# Side-chain swaps in a minibinder against Oscillospiraceae thioredoxin

Target, thioredoxin from Oscillospiraceae: MPARVSADNFESEVLESQIPVLVDFYSDSCVPCKKIAPVLSKLETEYAEKVKIVKINTNFDTEITEKYGIEATPTLVLLNKGDEVSRLKGAVSRDDIVSLIDNIKEQI

Starting minibinder, 65 residues: DRERMIRIVRSLLRRLDEKDDPLDDIVVIAEDDGDSEIRRIANYYAELIFDIAQELYRILRELEA

The two are predicted to dock like this:
């Protein structure tokens, strides 16, 4: 289960992470977000040594959401040592997420 | 007052969002185990939580109007 992150712990959980972090910007008003949530839970376990997966509810944390320019949910932002490497927007599939994770080394 | 009601509704919405977390885990476990009935029931409750949240957002919009 990806940890829920807010402005209170974003620095320690995300920016200070020693491995890449995949941030799931989701909404509890977003049907596609509900579809990928179990996918991310499974991938978190499968890829635990390669990527840390966290989630931010855009309805509860508007400051971080605005900082990253989130215009649609879901948006998955890949960060490495605090720097954005890439992102996926919209109706994201499991295969899109797996490809992103598998290619992390080529992107950093 | 209106602000107190807003705080209560936002608190309920946050708690509903947290209830989705174990349902997502149940869906993953049920898929791995081939328990299609448990997966279906867990998805049903996830949809119910989503529907309740939308009604609570409707109340919130009325309070903030």
């Amino acid at each position: 289960m990806p940890a829920r992150v807010s402005a209170d712990n974003f620095e320690s959980e995300v920016l200070e992470s020693q491995i890449p972090v995949l941030v799931d910007f989701y909404s509890d008003s977003c049907v596609p977000c509900k579809k990928i949530a179990p996918v991310l839970s499974k991938l978190e376990t499968e890829y635990a040594e390669k990527v840390k997966i966290v989630k931010i509810n855009t309805n509860f944390d508007t400051e971080i959401t605005e900082k990253y320019g989130i215009e649609a949910t879901p948006t998955l932002v890949l960060l490495n040592k605090g720097d954005e490497v890439s992102r996926l927007k919209g109706a994201v599939s499991r295969d899109d997420i797996v490809s992103l994770i598998d290619n992390i080394k080529e992107q950093i | 007052d209106r602000e107190r009601m807003i705080r209560i509704v936002r608190s309920l919405l946050r708690r509903l969002d947290e209830k989705d977390d174990p349902l997502d885990d149940i869906v993953v476990i049920a898929e791995d185990d081939g328990d299609s009935e448990i997966r279906r029931i867990a998805n049903y409750y996830a949809e119910l939580i989503f529907d309740i949240a939308q009604e609570l957002y409707r109340i919130l919009r009325e309070l903030e109007a």

The site on the target spans helices (Val31, Lys34, Ala37, Pro38, Ser41, Lys42), strands (Tyr26, Lys55, Asn57) and loops (Met1, Arg4, Asp28, Ser29, Cys30, Asn59, Phe60). The binder meets it with two helices. All structures and outcomes come from computational assessment of the interface, and none has been measured in the laboratory. Each variant is made from, and compared with, the best design so far, called the current lead.

## The later turns of helix 1

V27I leaves predicted binding about the same. The binder's Val27 rests against target Pro38, and isoleucine, one carbon larger, makes the same contact without finding a new partner.

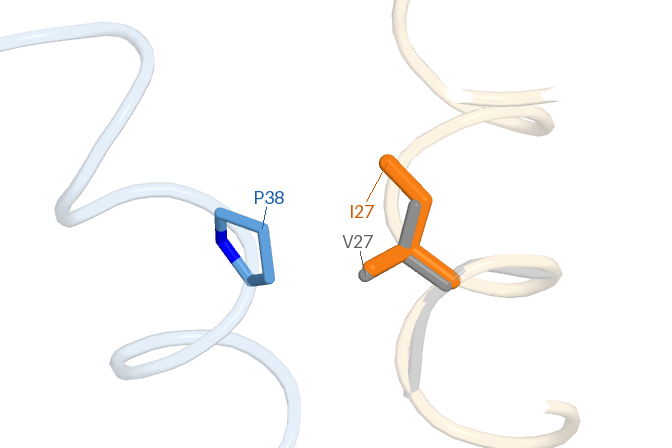
V27I beside target Pro38, with the old side chain in gray, the new one in orange and the target in blue. Throughout, dashed lines are the polar contacts of just the one model drawn; the text follows the consensus of the predictions, so the two can differ.

With D25T, the modelled interface is essentially unchanged. Binder Asp25 lies against target Met1, which threonine only grazes, suggesting that this contact contributes little.

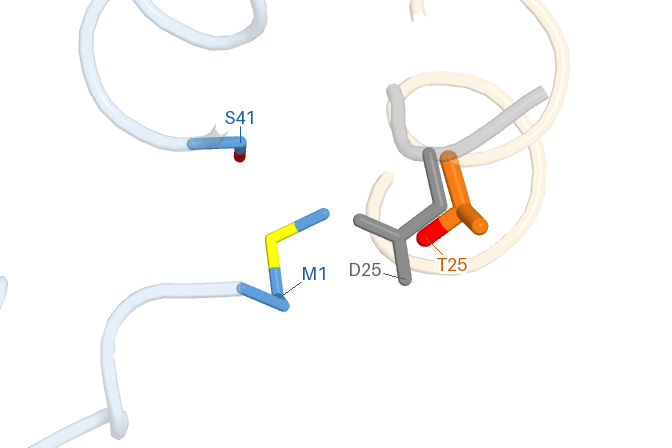
D25T with target Met1 and Ser41.

D32G is expected to reduce affinity sharply. Binder Asp32 forms a salt bridge with target Lys42, whereas the glycine variant cannot be placed reliably on the target. Glycine both removes the charge and tends to destabilize helices, and either effect could be responsible.

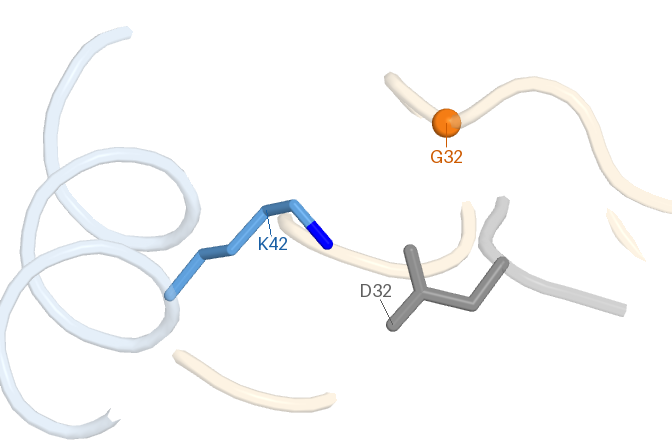
D32G, overlaid on the earlier design's pose, with target Lys42.

With D24N, the modelled interface improves, and this variant replaces the starting design as the current lead. Binder Asp24 touches only target Ala37, while asparagine also reaches Met1 and Pro38 and forms a hydrogen bond with Ser41. Nearby, binder Glu31 gains a salt bridge to target Lys42, and binder Asp25 slips away from target Met1. A neutral side chain plausibly suits this largely nonpolar patch better than a carboxylate, which is costly to strip of water.

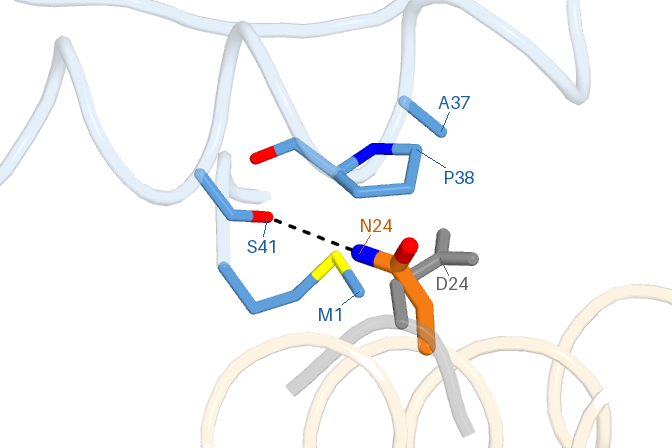
D24N among target Met1, Ala37, Pro38 and Ser41.

D25E has no appreciable effect on predicted binding and is not kept. Binder Asp25 now only brushes target Met1, and glutamate finds no lasting partner. The hydrogen bond from binder Asn24 to target Ser41 disappears at no evident cost.

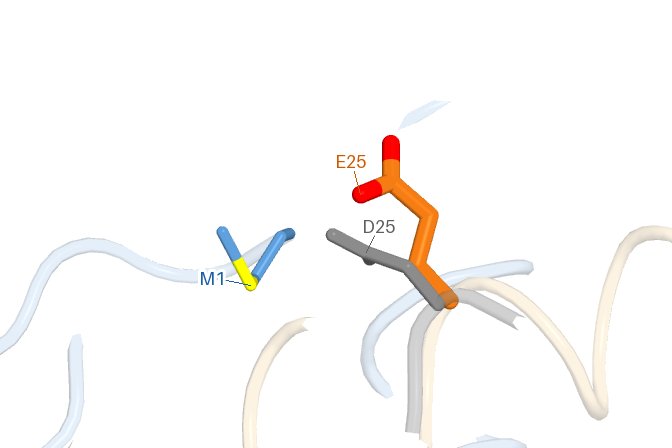
D25E near target Met1.

V27I, now in the presence of Asn24, again leaves expected affinity about level. Isoleucine firms up a contact with target Pro38 that has become marginal for valine, while binder Asn24 loses its bond to target Ser41. The two changes may cancel, or both may be minor.

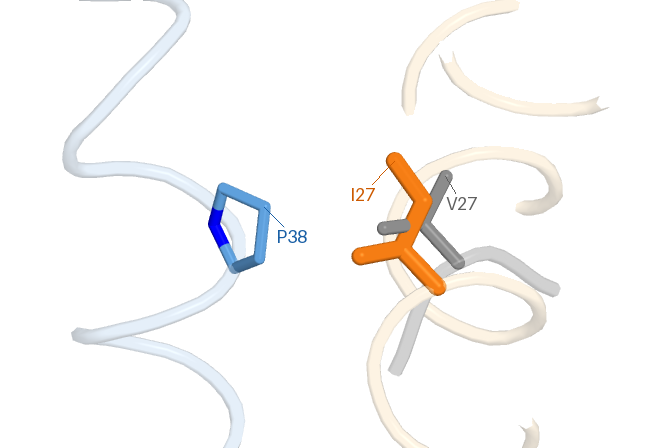
V27I in the Asn24 design, with target Pro38.

## Helix 1, from target Phe60 to Lys42

The L13F variant is expected to be a much weaker binder. The binder's Leu13 sits against target Phe60, and with phenylalanine in its place no dependable binding mode emerges. Both side chains are hydrophobic, so the likely difficulty is fitting a larger, rigid ring into the space that leucine occupies.

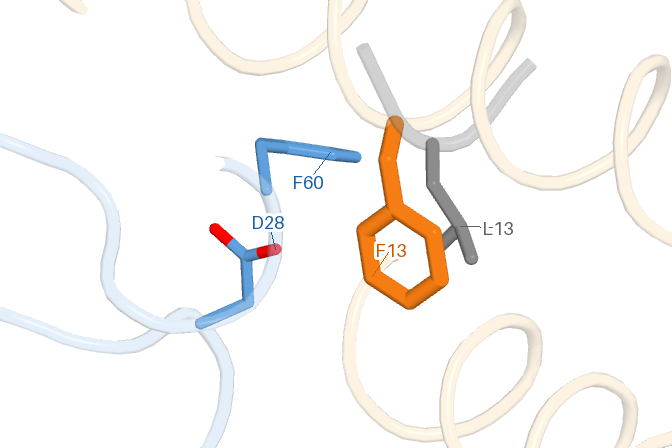
L13F with target Asp28 and Phe60.

E31Q makes little difference to the modelled interface. Binder Glu31 lies along target Lys42 and pairs with its charge, while glutamine keeps no persistent contact. This salt bridge appears dispensable, so it is unlikely to be the main source of the gain from D24N.

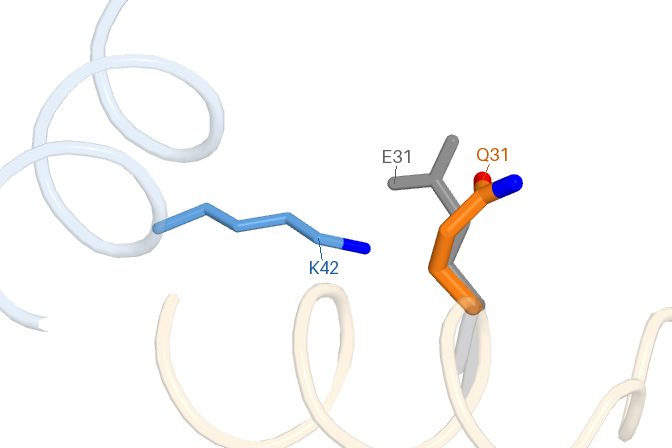
E31Q beside target Lys42.

With D17E, predicted binding is far weaker. Binder Asp17 engages target Arg4 through a salt bridge and a backbone hydrogen bond, forms hydrogen bonds with Tyr26 and Asn57, and rests against Tyr26 and Phe60, despite the nearby like charge of target Asp28. The glutamate variant has no trustworthy placement. Because the charge is preserved, the extra methylene probably pushes the carboxylate out of register with its partners.

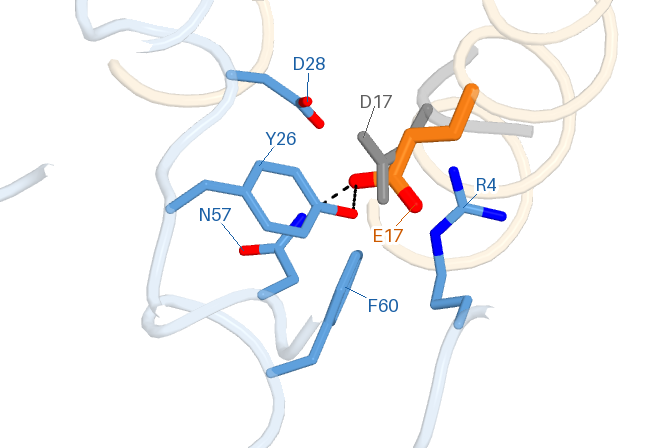
D17E among target Arg4, Tyr26, Asp28, Asn57 and Phe60.

R14L is expected to reduce affinity. Arginine and leucine at this binder position both contact target Phe60, but farther along the helix Asn24 loses its contacts with target Ala37, Pro38 and Ser41. The shorter, branched side chain may change how the whole helix sits.

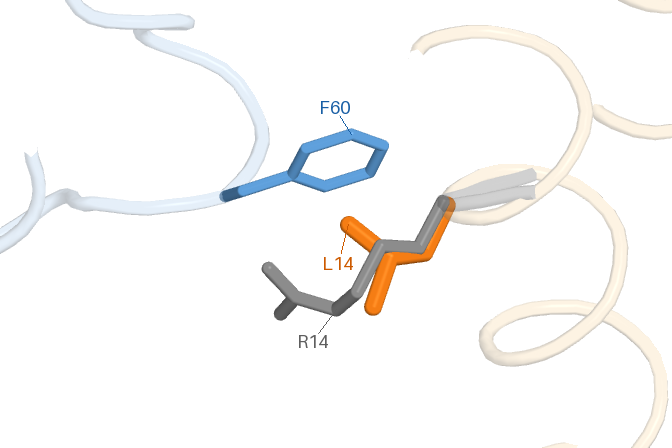
R14L against target Phe60.

## Around target Asp28 and Lys34

After A53R, on helix 2, predicted binding stays about where it was. Binder Ala53 scarcely reaches target Asp28, whereas arginine forms a salt bridge with it but also approaches the positive target Lys34. Binder Phe50 loses contact with target Asp28, and binder Tyr57 with target Asn59. These costs seem to offset the new ion pair.

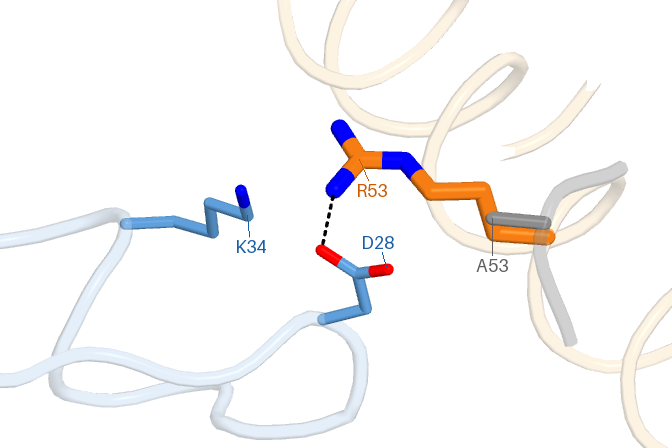
A53R with target Asp28 and Lys34.

N24F, on helix 1, is expected to bind about as well as the current lead, so Asn24 stays. The ring keeps the contacts with target Met1, Ala37 and Pro38 and adds Lys34, while binder Asp25 takes over the hydrogen bond to target Ser41. Binder Val28 loses its contact with target Lys42, and binder Glu31 its salt bridge. That two such different neutral residues perform alike fits the idea that removing the charge at position 24 is what helps.

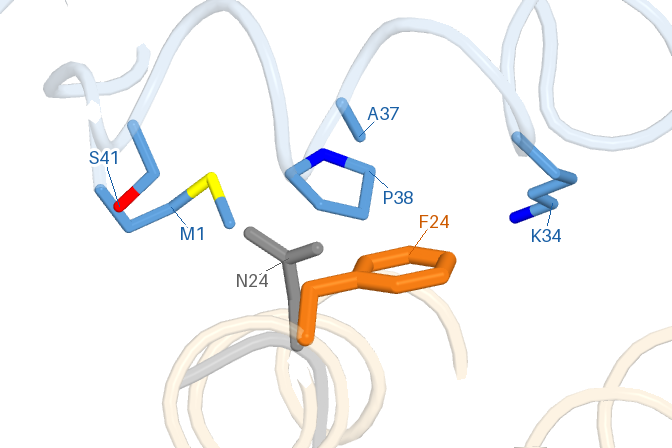
N24F among target Met1, Lys34, Ala37, Pro38 and Ser41.

With Q54F, the modelled interface deteriorates. Gln54, on binder helix 2, lies against target Ser29 and forms hydrogen bonds with it and with the backbone of Asp28. Phenylalanine cannot make these bonds and holds no stable contact, which probably explains the loss. A renewed contact between binder Asp25 and target Met1 does not make up for it.

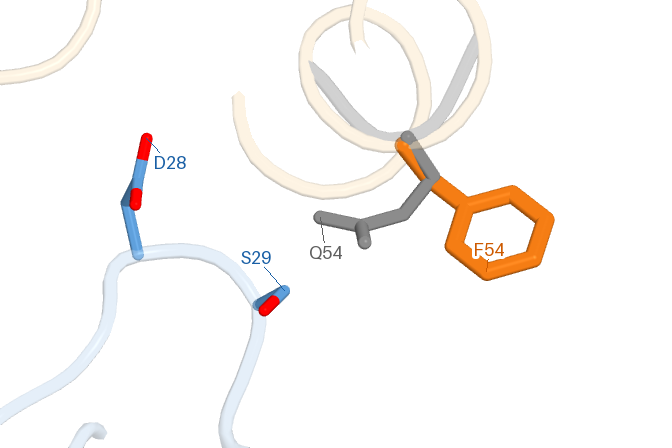
Q54F with target Asp28 and Ser29.

## Positions facing target Arg4, Lys34 and Phe60

E18I leaves expected affinity much the same. Glutamate and isoleucine at this helix 1 position both only skim target Arg4, so the binder has little to gain or lose here.

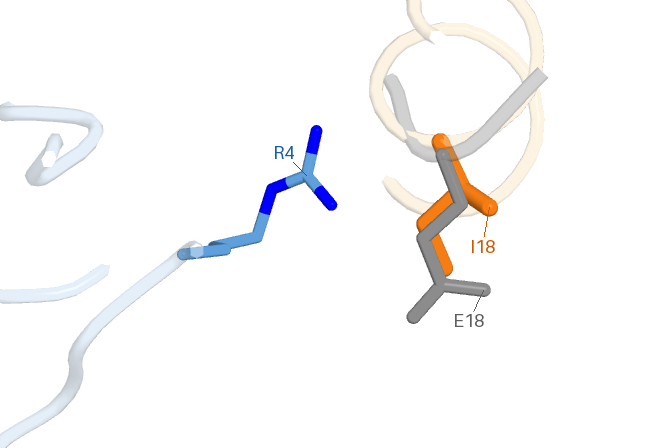
E18I near target Arg4.

A46Q is expected to enhance affinity, and it joins D24N in the current lead. Ala46, on binder helix 2, makes only glancing contact with target Lys34, and glutamine has no consistent partner on the target. The contacts do not explain this gain.

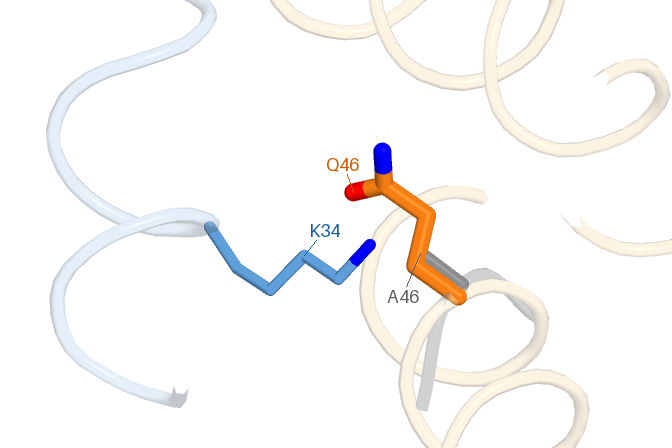
A46Q near target Lys34.

When L13F is repeated on the D24N/A46Q design, predicted binding is again far weaker. Binder Leu13 contacts target Phe60 as before, and the variant again lacks a reliable placement, consistent with a limit on size or shape at this position.

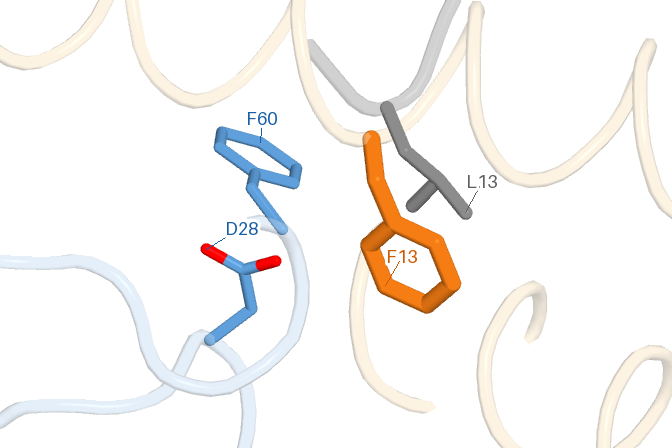
L13F in the D24N/A46Q design, with target Asp28 and Phe60.

## The interface as a whole

The best design overall carries D24N/A46Q and is expected to be a much stronger binder than the starting design.

Final sequence: DRERMIRIVRSLLRRLDEKDDPLNDIVVIAEDDGDSEIRRIANYYQELIFDIAQELYRILRELEA

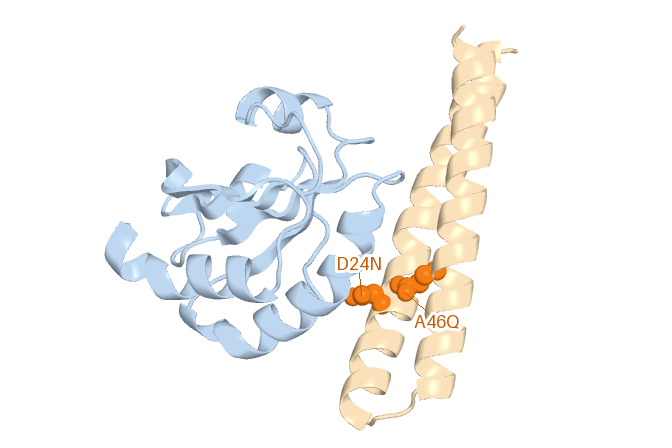
The final complex, with the target in pale blue, the binder in pale orange and the side chains changed by D24N/A46Q as orange spheres.

The predictions favor a helix 1 that offers acidic side chains to the target's basic ones. Binder Asp17 is central, with a short carboxylate that fits among target Arg4, Tyr26 and Asn57. Binder Asp20 pairs with target Lys34, and binder Asp21 with target Arg4 and Lys55, although neither is varied here. Against target Phe60, the binder fares better with leucine than phenylalanine at position 13, and with arginine than leucine at 14. Binder position 24, facing target Ala37 and Pro38, appears to prefer an uncharged residue, either amide or aromatic.

On helix 2, the predictions favor a hydrogen-bonding side chain at position 54 for the target's Asp28–Ser29 loop, flanked by the binder's unvaried aromatic residues Phe50 and Tyr57. They also favor glutamine at 46, for no clear reason.

The swaps to avoid in the binder are a longer acid at 17, a bulky ring at 13 or 54, leucine at 14 and glycine at 32. Those tried at 18, 25, 27, 31 and 53 are roughly neutral, and even a new salt bridge brings no predicted gain when it comes with a nearby like charge and the loss of existing contacts.